Our target was a DUF3168 domain-containing protein from Pseudomonadota, or possibly a single domain of it.

Target sequence: MRTTVYARLFDRLADLIPSLQSAHAGAVFCAPPRIPDDMAVYCHIAAVEGDMRLIELADDNQKKGAVMPAPWLKLRVDMANKLAEVLEMEDTFGYQVIYTGGSAVNPRRAQINMFAMNWLQVMVNFELCFQPADVSVAA

We began with this 66-residue minibinder: MSEEKKERLFEAIDNVLEMVKNFGSMSRKQARRLLRRAIRILRENAELDGEQQELIEEVVEEFDLD

Predicted structure:
């Protein structure tokens, strides 16, 4: 059984994004609302380097307006080892970065990754599934 | 609605409450959006017992979801 938050993050991402393994850099996915006044979550594949991916997850993606989404997360995903971790987060309280110069410098690292895991779990419990999005969402 | 799906929605409510209470990274506005979604789905699609209905009403009151 996978017990670390990093393994759990990966598992949720894999459940939510069926195309994660095959996705190319620049791809955008959306889990659109099923009812009015619902969350819309966007996933952008920012980079693919071998088995490593950088992805961004955001509520109310910036395409929809001037309001910065909260939360916004950038995650590093390791497809080979089936692990994921938050690299950067923005919420209504500010911007956070985990690593500087390759060193983990944020004392909230564990808390931030647990928040991300809970947010992904909410999406899983809503049975959201990310599907390829209109290119206009990425622009 | 299956009992499994209903349990997932109550779990989603609990997860939002945890994110507001213990992590501090979710605004009240975002929490209200997520809670409204879960509660709307439950009210429209599930058979709720008295304990479940009381839990929903407590959350609605606490977060002013009406």
């Amino acid at each position: 059984m996978r017990t670390t938050v990093y393994a759990r993050l990966f598992d949720r991402l894999a459940d939510l994004i069926p195309s994660l393994q095959s996705a190319h850099a620049g791809a955008v996915f959306c889990a659109p609302p099923r009812i009015p006044d619902d969350m819309a979550v966007y996933c952008h594949i920012a980079a693919v380097e071998g088995d490593m991916r950088l992805i961004e997850l955001a509520d109310d993606n910036q395409k929809k307006g001037a309001v910065m989404p909260a939360p916004w997360l950038k995650l590093r995903v390791d497809m080979a080892n089936k692990l994921a971790e938050v690299l950067e987060m923005e919420d209504t309280f500010g911007y956070q970065v985990i690593y500087t110069g390759g060193s983990a410098v944020n004392p909230r690292r564990a808390q931030i990754n647990m928040f991300a895991m809970n947010w992904l779990q909410v999406m899983v419990n809503f049975e959201l599934c990310f599907q390829p999005a209109d290119v206009s969402v990425a622009a | 609605m299956s009992e499994e799906k209903k349990e997932r929605l109550f779990e989603a409510i609990d997860n939002v409450l945890e994110m507001v209470k213990n992590f501090g990274s979710m605004s009240r506005k975002q929490a209200r959006r997520l809670l409204r979604r879960a509660i709307r789905i439950l009210r429209e699609n599930a058979e709720l017992d008295g304990e479940q209905q009381e839990l929903i009403e407590e959350v609605v009151e606490e977060f002013d979801l009406d």

The site lay along a target helix running from Q111 to F126, bordered by strands and loops carrying the acidic D38, D59, D91 and E127. Every structure and binding effect here, however plausible, was computed rather than measured.

## Design 1: K5I

Grafting K5I onto the starting binder loosened its predicted grip. K5, in the first helix, had formed a salt bridge with target E127. The variant could not be placed reliably, but isoleucine carries no charge, so losing that pairing was a likely cause.

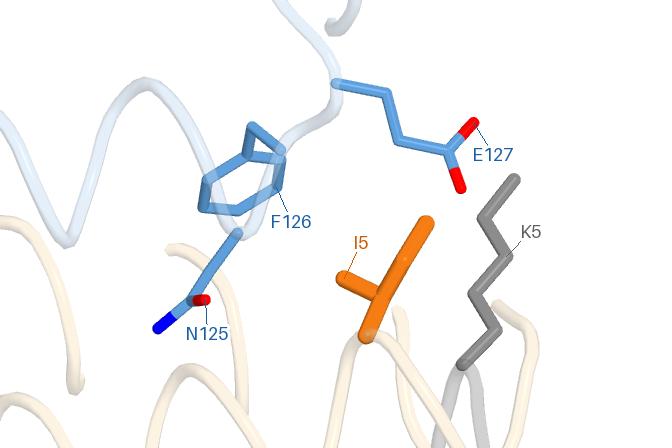
K5I beside target N125, F126 and E127, with the old side chain gray, the new one orange and target residues blue. Only one of the repeated predictions is pictured each time, with dashes for its possible hydrogen bonds; the discussion ignores those that don't recur across predictions.

## Design 2: A12Y and R37Q

With A12Y and R37Q present, predicted binding appeared diminished. A12 had grazed target V122 and N125, while R37, in the second helix, paired with target D38 and leaned on F126. No dependable arrangement emerged, and either added bulk or lost charge could have mattered.

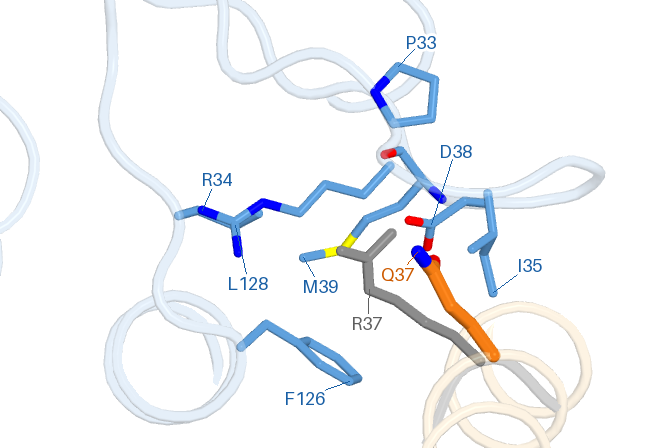
R37Q laid onto the earlier pose, near target R34, D38 and F126.

## Design 3: A12Y

With the running best as the baseline, A12Y alone lowered predicted affinity. Its placement was uncertain too. Tyrosine may simply have been too large for the space beside target V122 and N125.

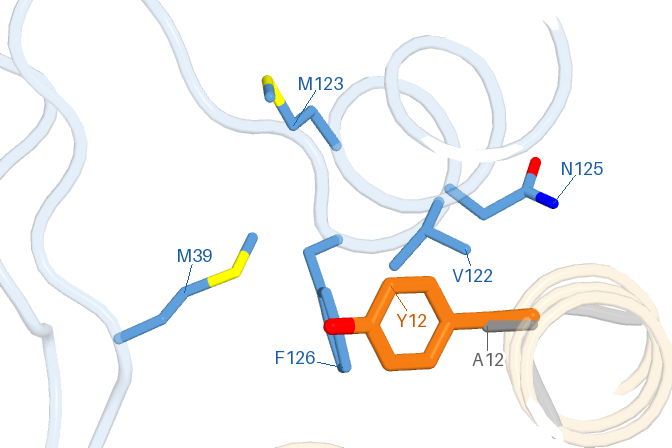
A12Y laid onto the earlier pose, near target V122, N125 and F126.

## Design 4: S25A

Our model suggested that S25A hindered recognition. S25, in the binder's loop, had hydrogen-bonded to target D91 and touched F115. The new contacts were unresolved, but removing the hydroxyl plausibly broke that bond with nothing to replace it.

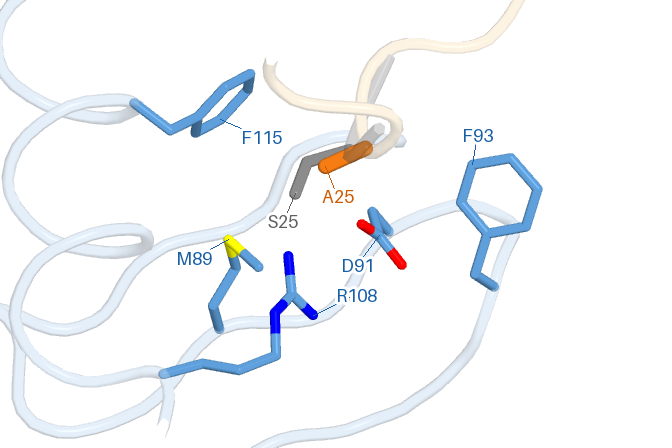
S25A laid onto the earlier pose, near target D91 and F115.

## Design 5: E11D

Introducing E11D weakened the modelled grip. E11 had only brushed target Q121 and N125, and aspartate kept its charge on a shorter arm. The variant found no clear placement, and the contacts did not explain the loss.

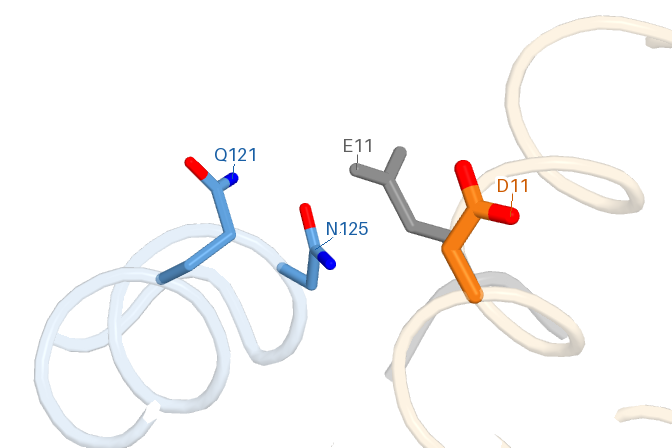
E11D beside target Q121 and N125.

## Design 6: L9W and R33N

In the presence of L9W and R33N, computed binding fell. L9 had rested against target F126, while R33 formed salt bridges with target D59 and D60 and bonded to the backbone of D38. Crowding and lost charge were both possible causes, with no trustworthy structure to distinguish them.

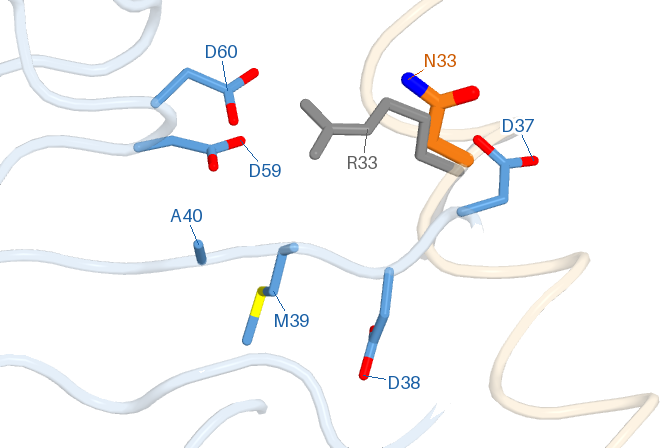
R33N laid onto the earlier pose, near target D38, D59 and D60.

## Design 7: R8K

Against the running best, still the starting binder, R8K lowered predicted affinity. R8 had lain against target N125 and paired with E127. The new geometry was uncertain, but lysine kept the charge, suggesting that arginine's reach or broad hydrogen-bonding head mattered.

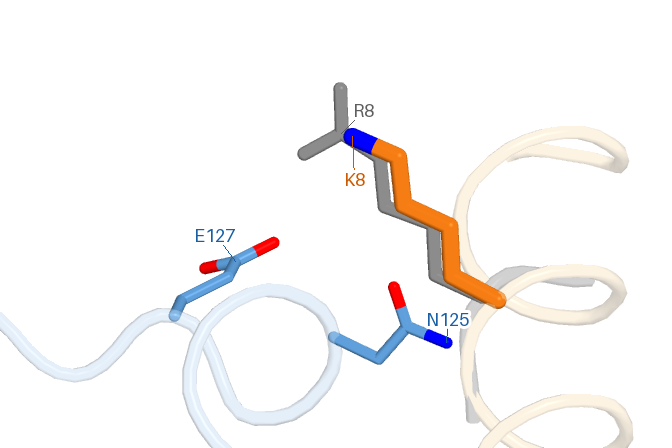
R8K beside target N125 and E127.

## Design 8: F23G and G24I

Our model suggested that F23G with G24I greatly enhanced recognition. F23 had touched target Q111, M114 and F115 and made a backbone hydrogen bond to R108, while G24 hardly reached the target. Afterwards G23 only skimmed target R108, and I24 nestled among target M89, R108, Q111, I112 and F115. Binder N15 also gained hydrogen bonds to target N118 and N125.

Moving the hydrophobic bulk one step along the loop probably fitted this patch better, though neither change was tested alone. Both were carried forward.

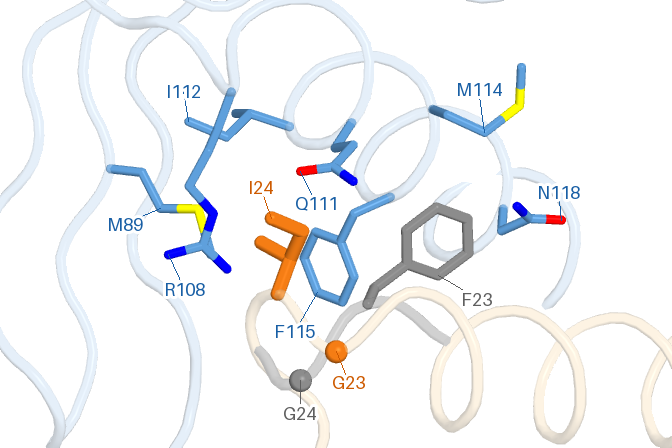
F23G and G24I beside target M89, R108, Q111, I112 and F115.

## Design 9: N15L

Grafting N15L onto the running best improved its predicted grip. Leucine gave up those hydrogen bonds and lay against target N118, Q121 and V122, while binder E11 and the backbone of binder R8 bonded to target N125. A nonpolar side chain apparently suited this helix face, with its neighbours taking over the polar work. L15 was kept.

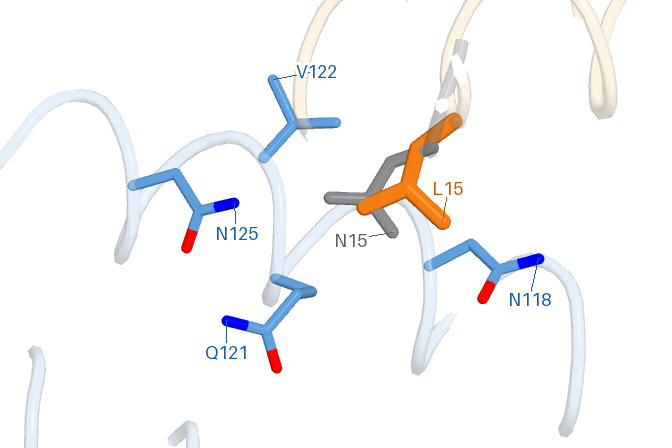
N15L beside target N118, Q121, V122 and N125.

## Design 10: M19F

With M19F present, predicted binding appeared sharply diminished. Phenylalanine met the same target residues as methionine: F115, N118 and W119. Elsewhere, though, binder K5, A12 and R33 lost interactions with target E127, V122 and D59, respectively. The rigid ring may have shifted the binder where flexible methionine had adapted.

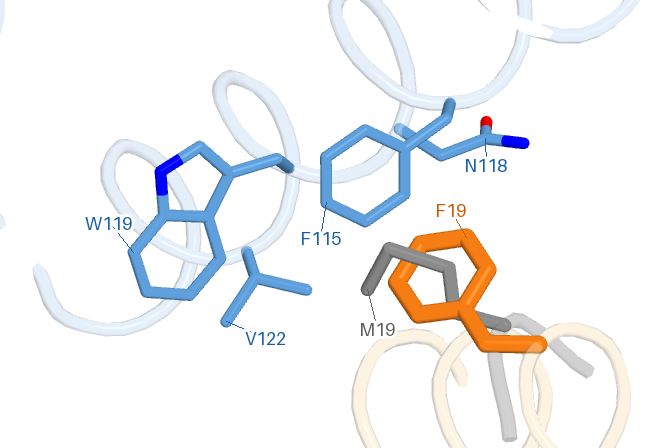
M19F beside target F115, N118 and W119.

## Design 11: A38L

Relative to the running best, A38L lowered predicted affinity steeply. Both side chains touched target F126. Binder M26 and Q30 gained contacts, but binder A12 came away from target V122, so the extra bulk perhaps tilted the helices out of register.

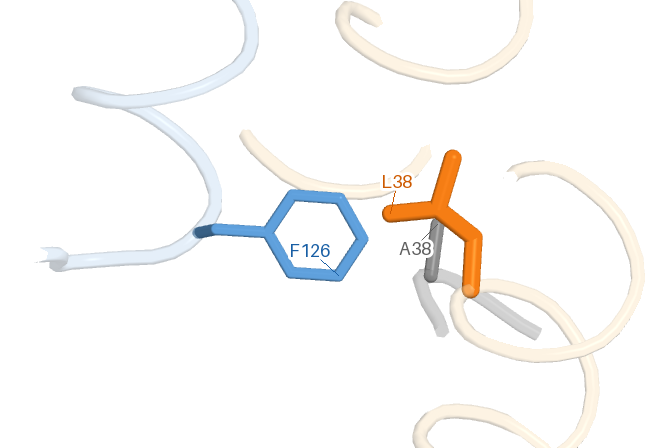
A38L beside target F126.

## Design 12: Q30V

Our model suggested that Q30V severely hindered recognition. Glutamine had hydrogen-bonded to the backbone of target A70. Valine still touched that residue but could not make the bond, and binder A12 again lost target V122. The missing bond was a likely cause, perhaps compounded by valine's poor fit in helices.

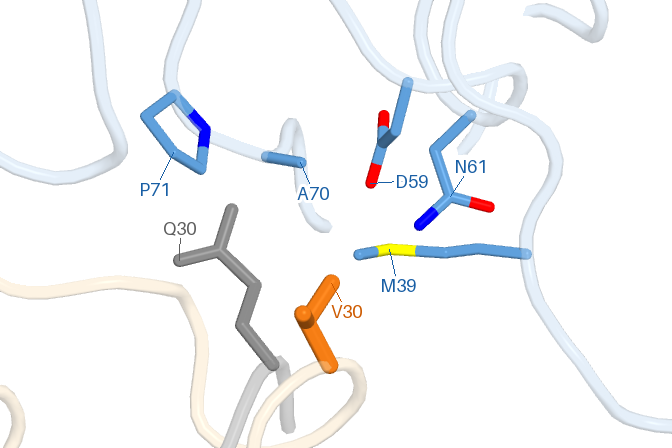
Q30V beside target A70 and P71.

## Design 13: R33L

Adding R33L to the running best loosened its modelled grip. Arginine had touched target M39, paired with D59 and hydrogen-bonded to N61, whereas leucine made no lasting contact. Those interactions apparently outweighed any repulsion from nearby target K64.

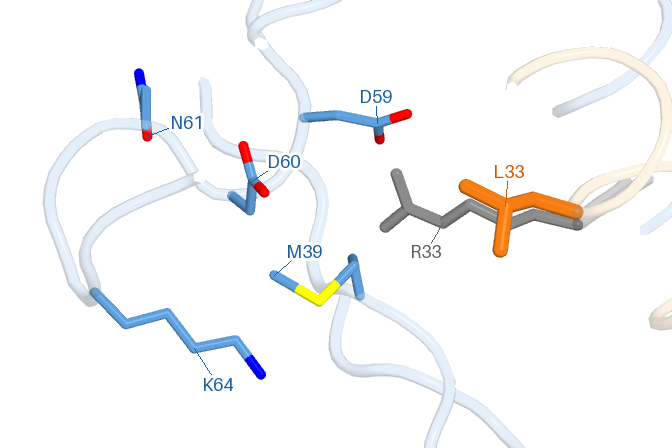
R33L beside target M39, D59, N61 and K64.

## Design 14: S25G

In the presence of S25G, predicted binding appeared enhanced. Serine had touched target M89 and F115 and bonded to D91. Glycine gave up that packing but held target D91 through its backbone. It may have permitted a loop shape that alanine could not, although alanine was tried in the original loop. G25 was carried forward.

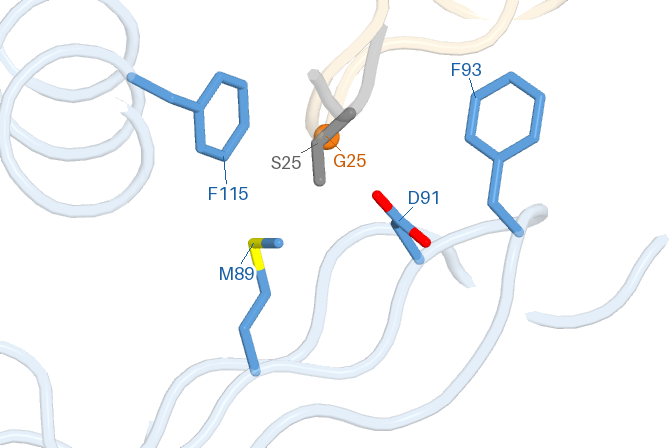
S25G beside target M89, D91 and F115.

## Design 15: L15N

With the new running best as the baseline, L15N greatly lowered predicted affinity. Of leucine's target partners, N118, Q121 and V122, asparagine retained only V122, and binder R8 and E11 lost their bonds to target N125. This reversal supported the idea that leucine seated the first helix.

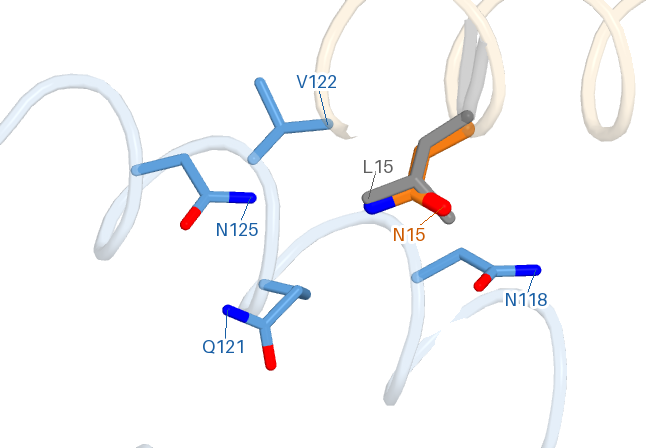
L15N beside target N118, Q121, V122 and N125.

## Design 16: L34K

Our model suggested that L34K had little effect on recognition. Leucine had rested on target M39 and F126, while lysine only grazed target D38, V122 and F126. Binder R33 picked up contact with target M39, possibly compensating. The change was not kept.

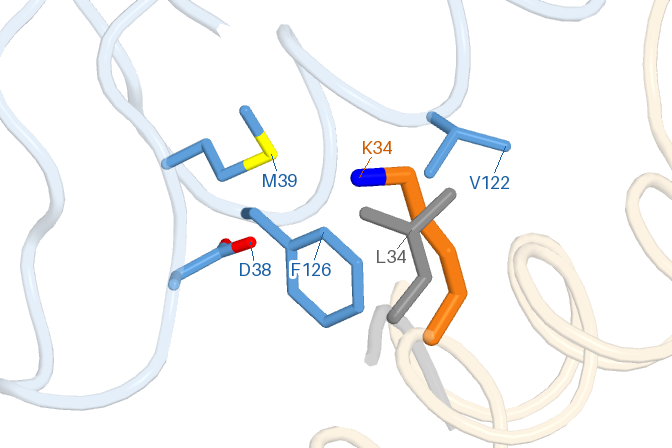
L34K beside target D38, M39, V122 and F126.

## Design 17: R37Y

Grafting R37Y onto the running best left its predicted grip about the same. Tyrosine lost the salt bridge to target D38 and stayed against F126, but it also touched target I35 and hydrogen-bonded to R34. The trade seemed even, and arginine stayed.

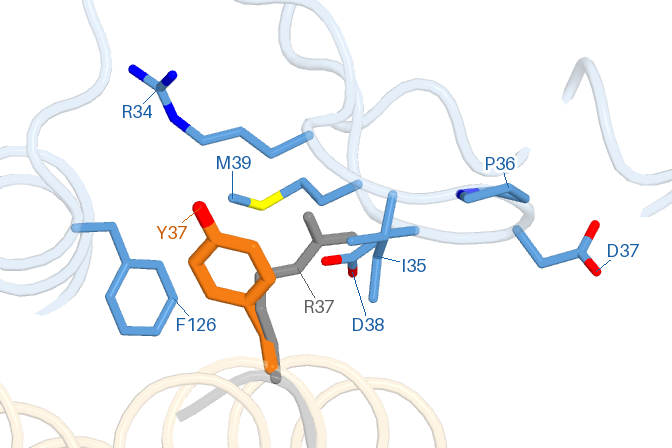
R37Y beside target R34, I35, D38 and F126.

## What the predictions favored

Design 14 was best overall, carrying N15L, F23G, G24I and S25G, with a confidently modelled interface and far better predicted binding than the start.

Final sequence: MSEEKKERLFEAIDLVLEMVKNGIGMSRKQARRLLRRAIRILRENAELDGEQQELIEEVVEEFDLD

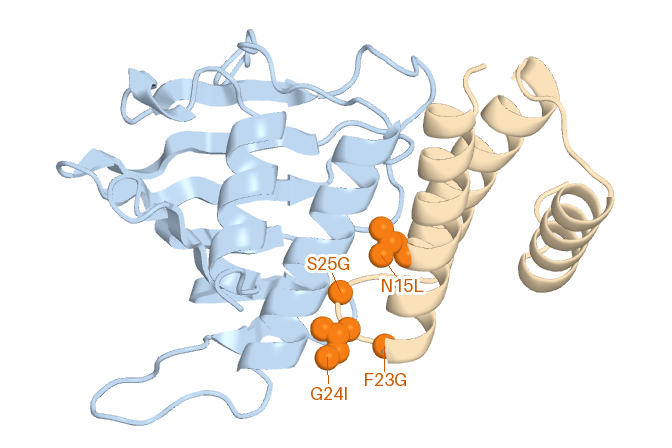
The final complex, with the target pale blue, the binder pale orange and side chains that differ from the start as orange spheres.

The predictions favored a nonpolar face against the target helix, with leucine at binder position 15 beside target V122, flexible methionine at 19 beside target F115 and W119, and small alanines at 12 and 38 against target F126. In the binder's loop, they favored isoleucine at 24 reaching target M89 and I112, flanked by glycines, with a backbone bond to target D91.

Around that core, they preferred long polar side chains on the binder: K5 for target E127, R8 and E11 for target N125, Q30 for the backbone of target A70, and R33 near target D59, although that pairing was not a steady feature of the final interface. Binder positions 34 and 37 each tolerated a different chemistry. The predictions argued against adding bulk at 12 or 38, placing a rigid ring at 19, returning to asparagine at 15, and shortening those polar side chains or making them hydrophobic.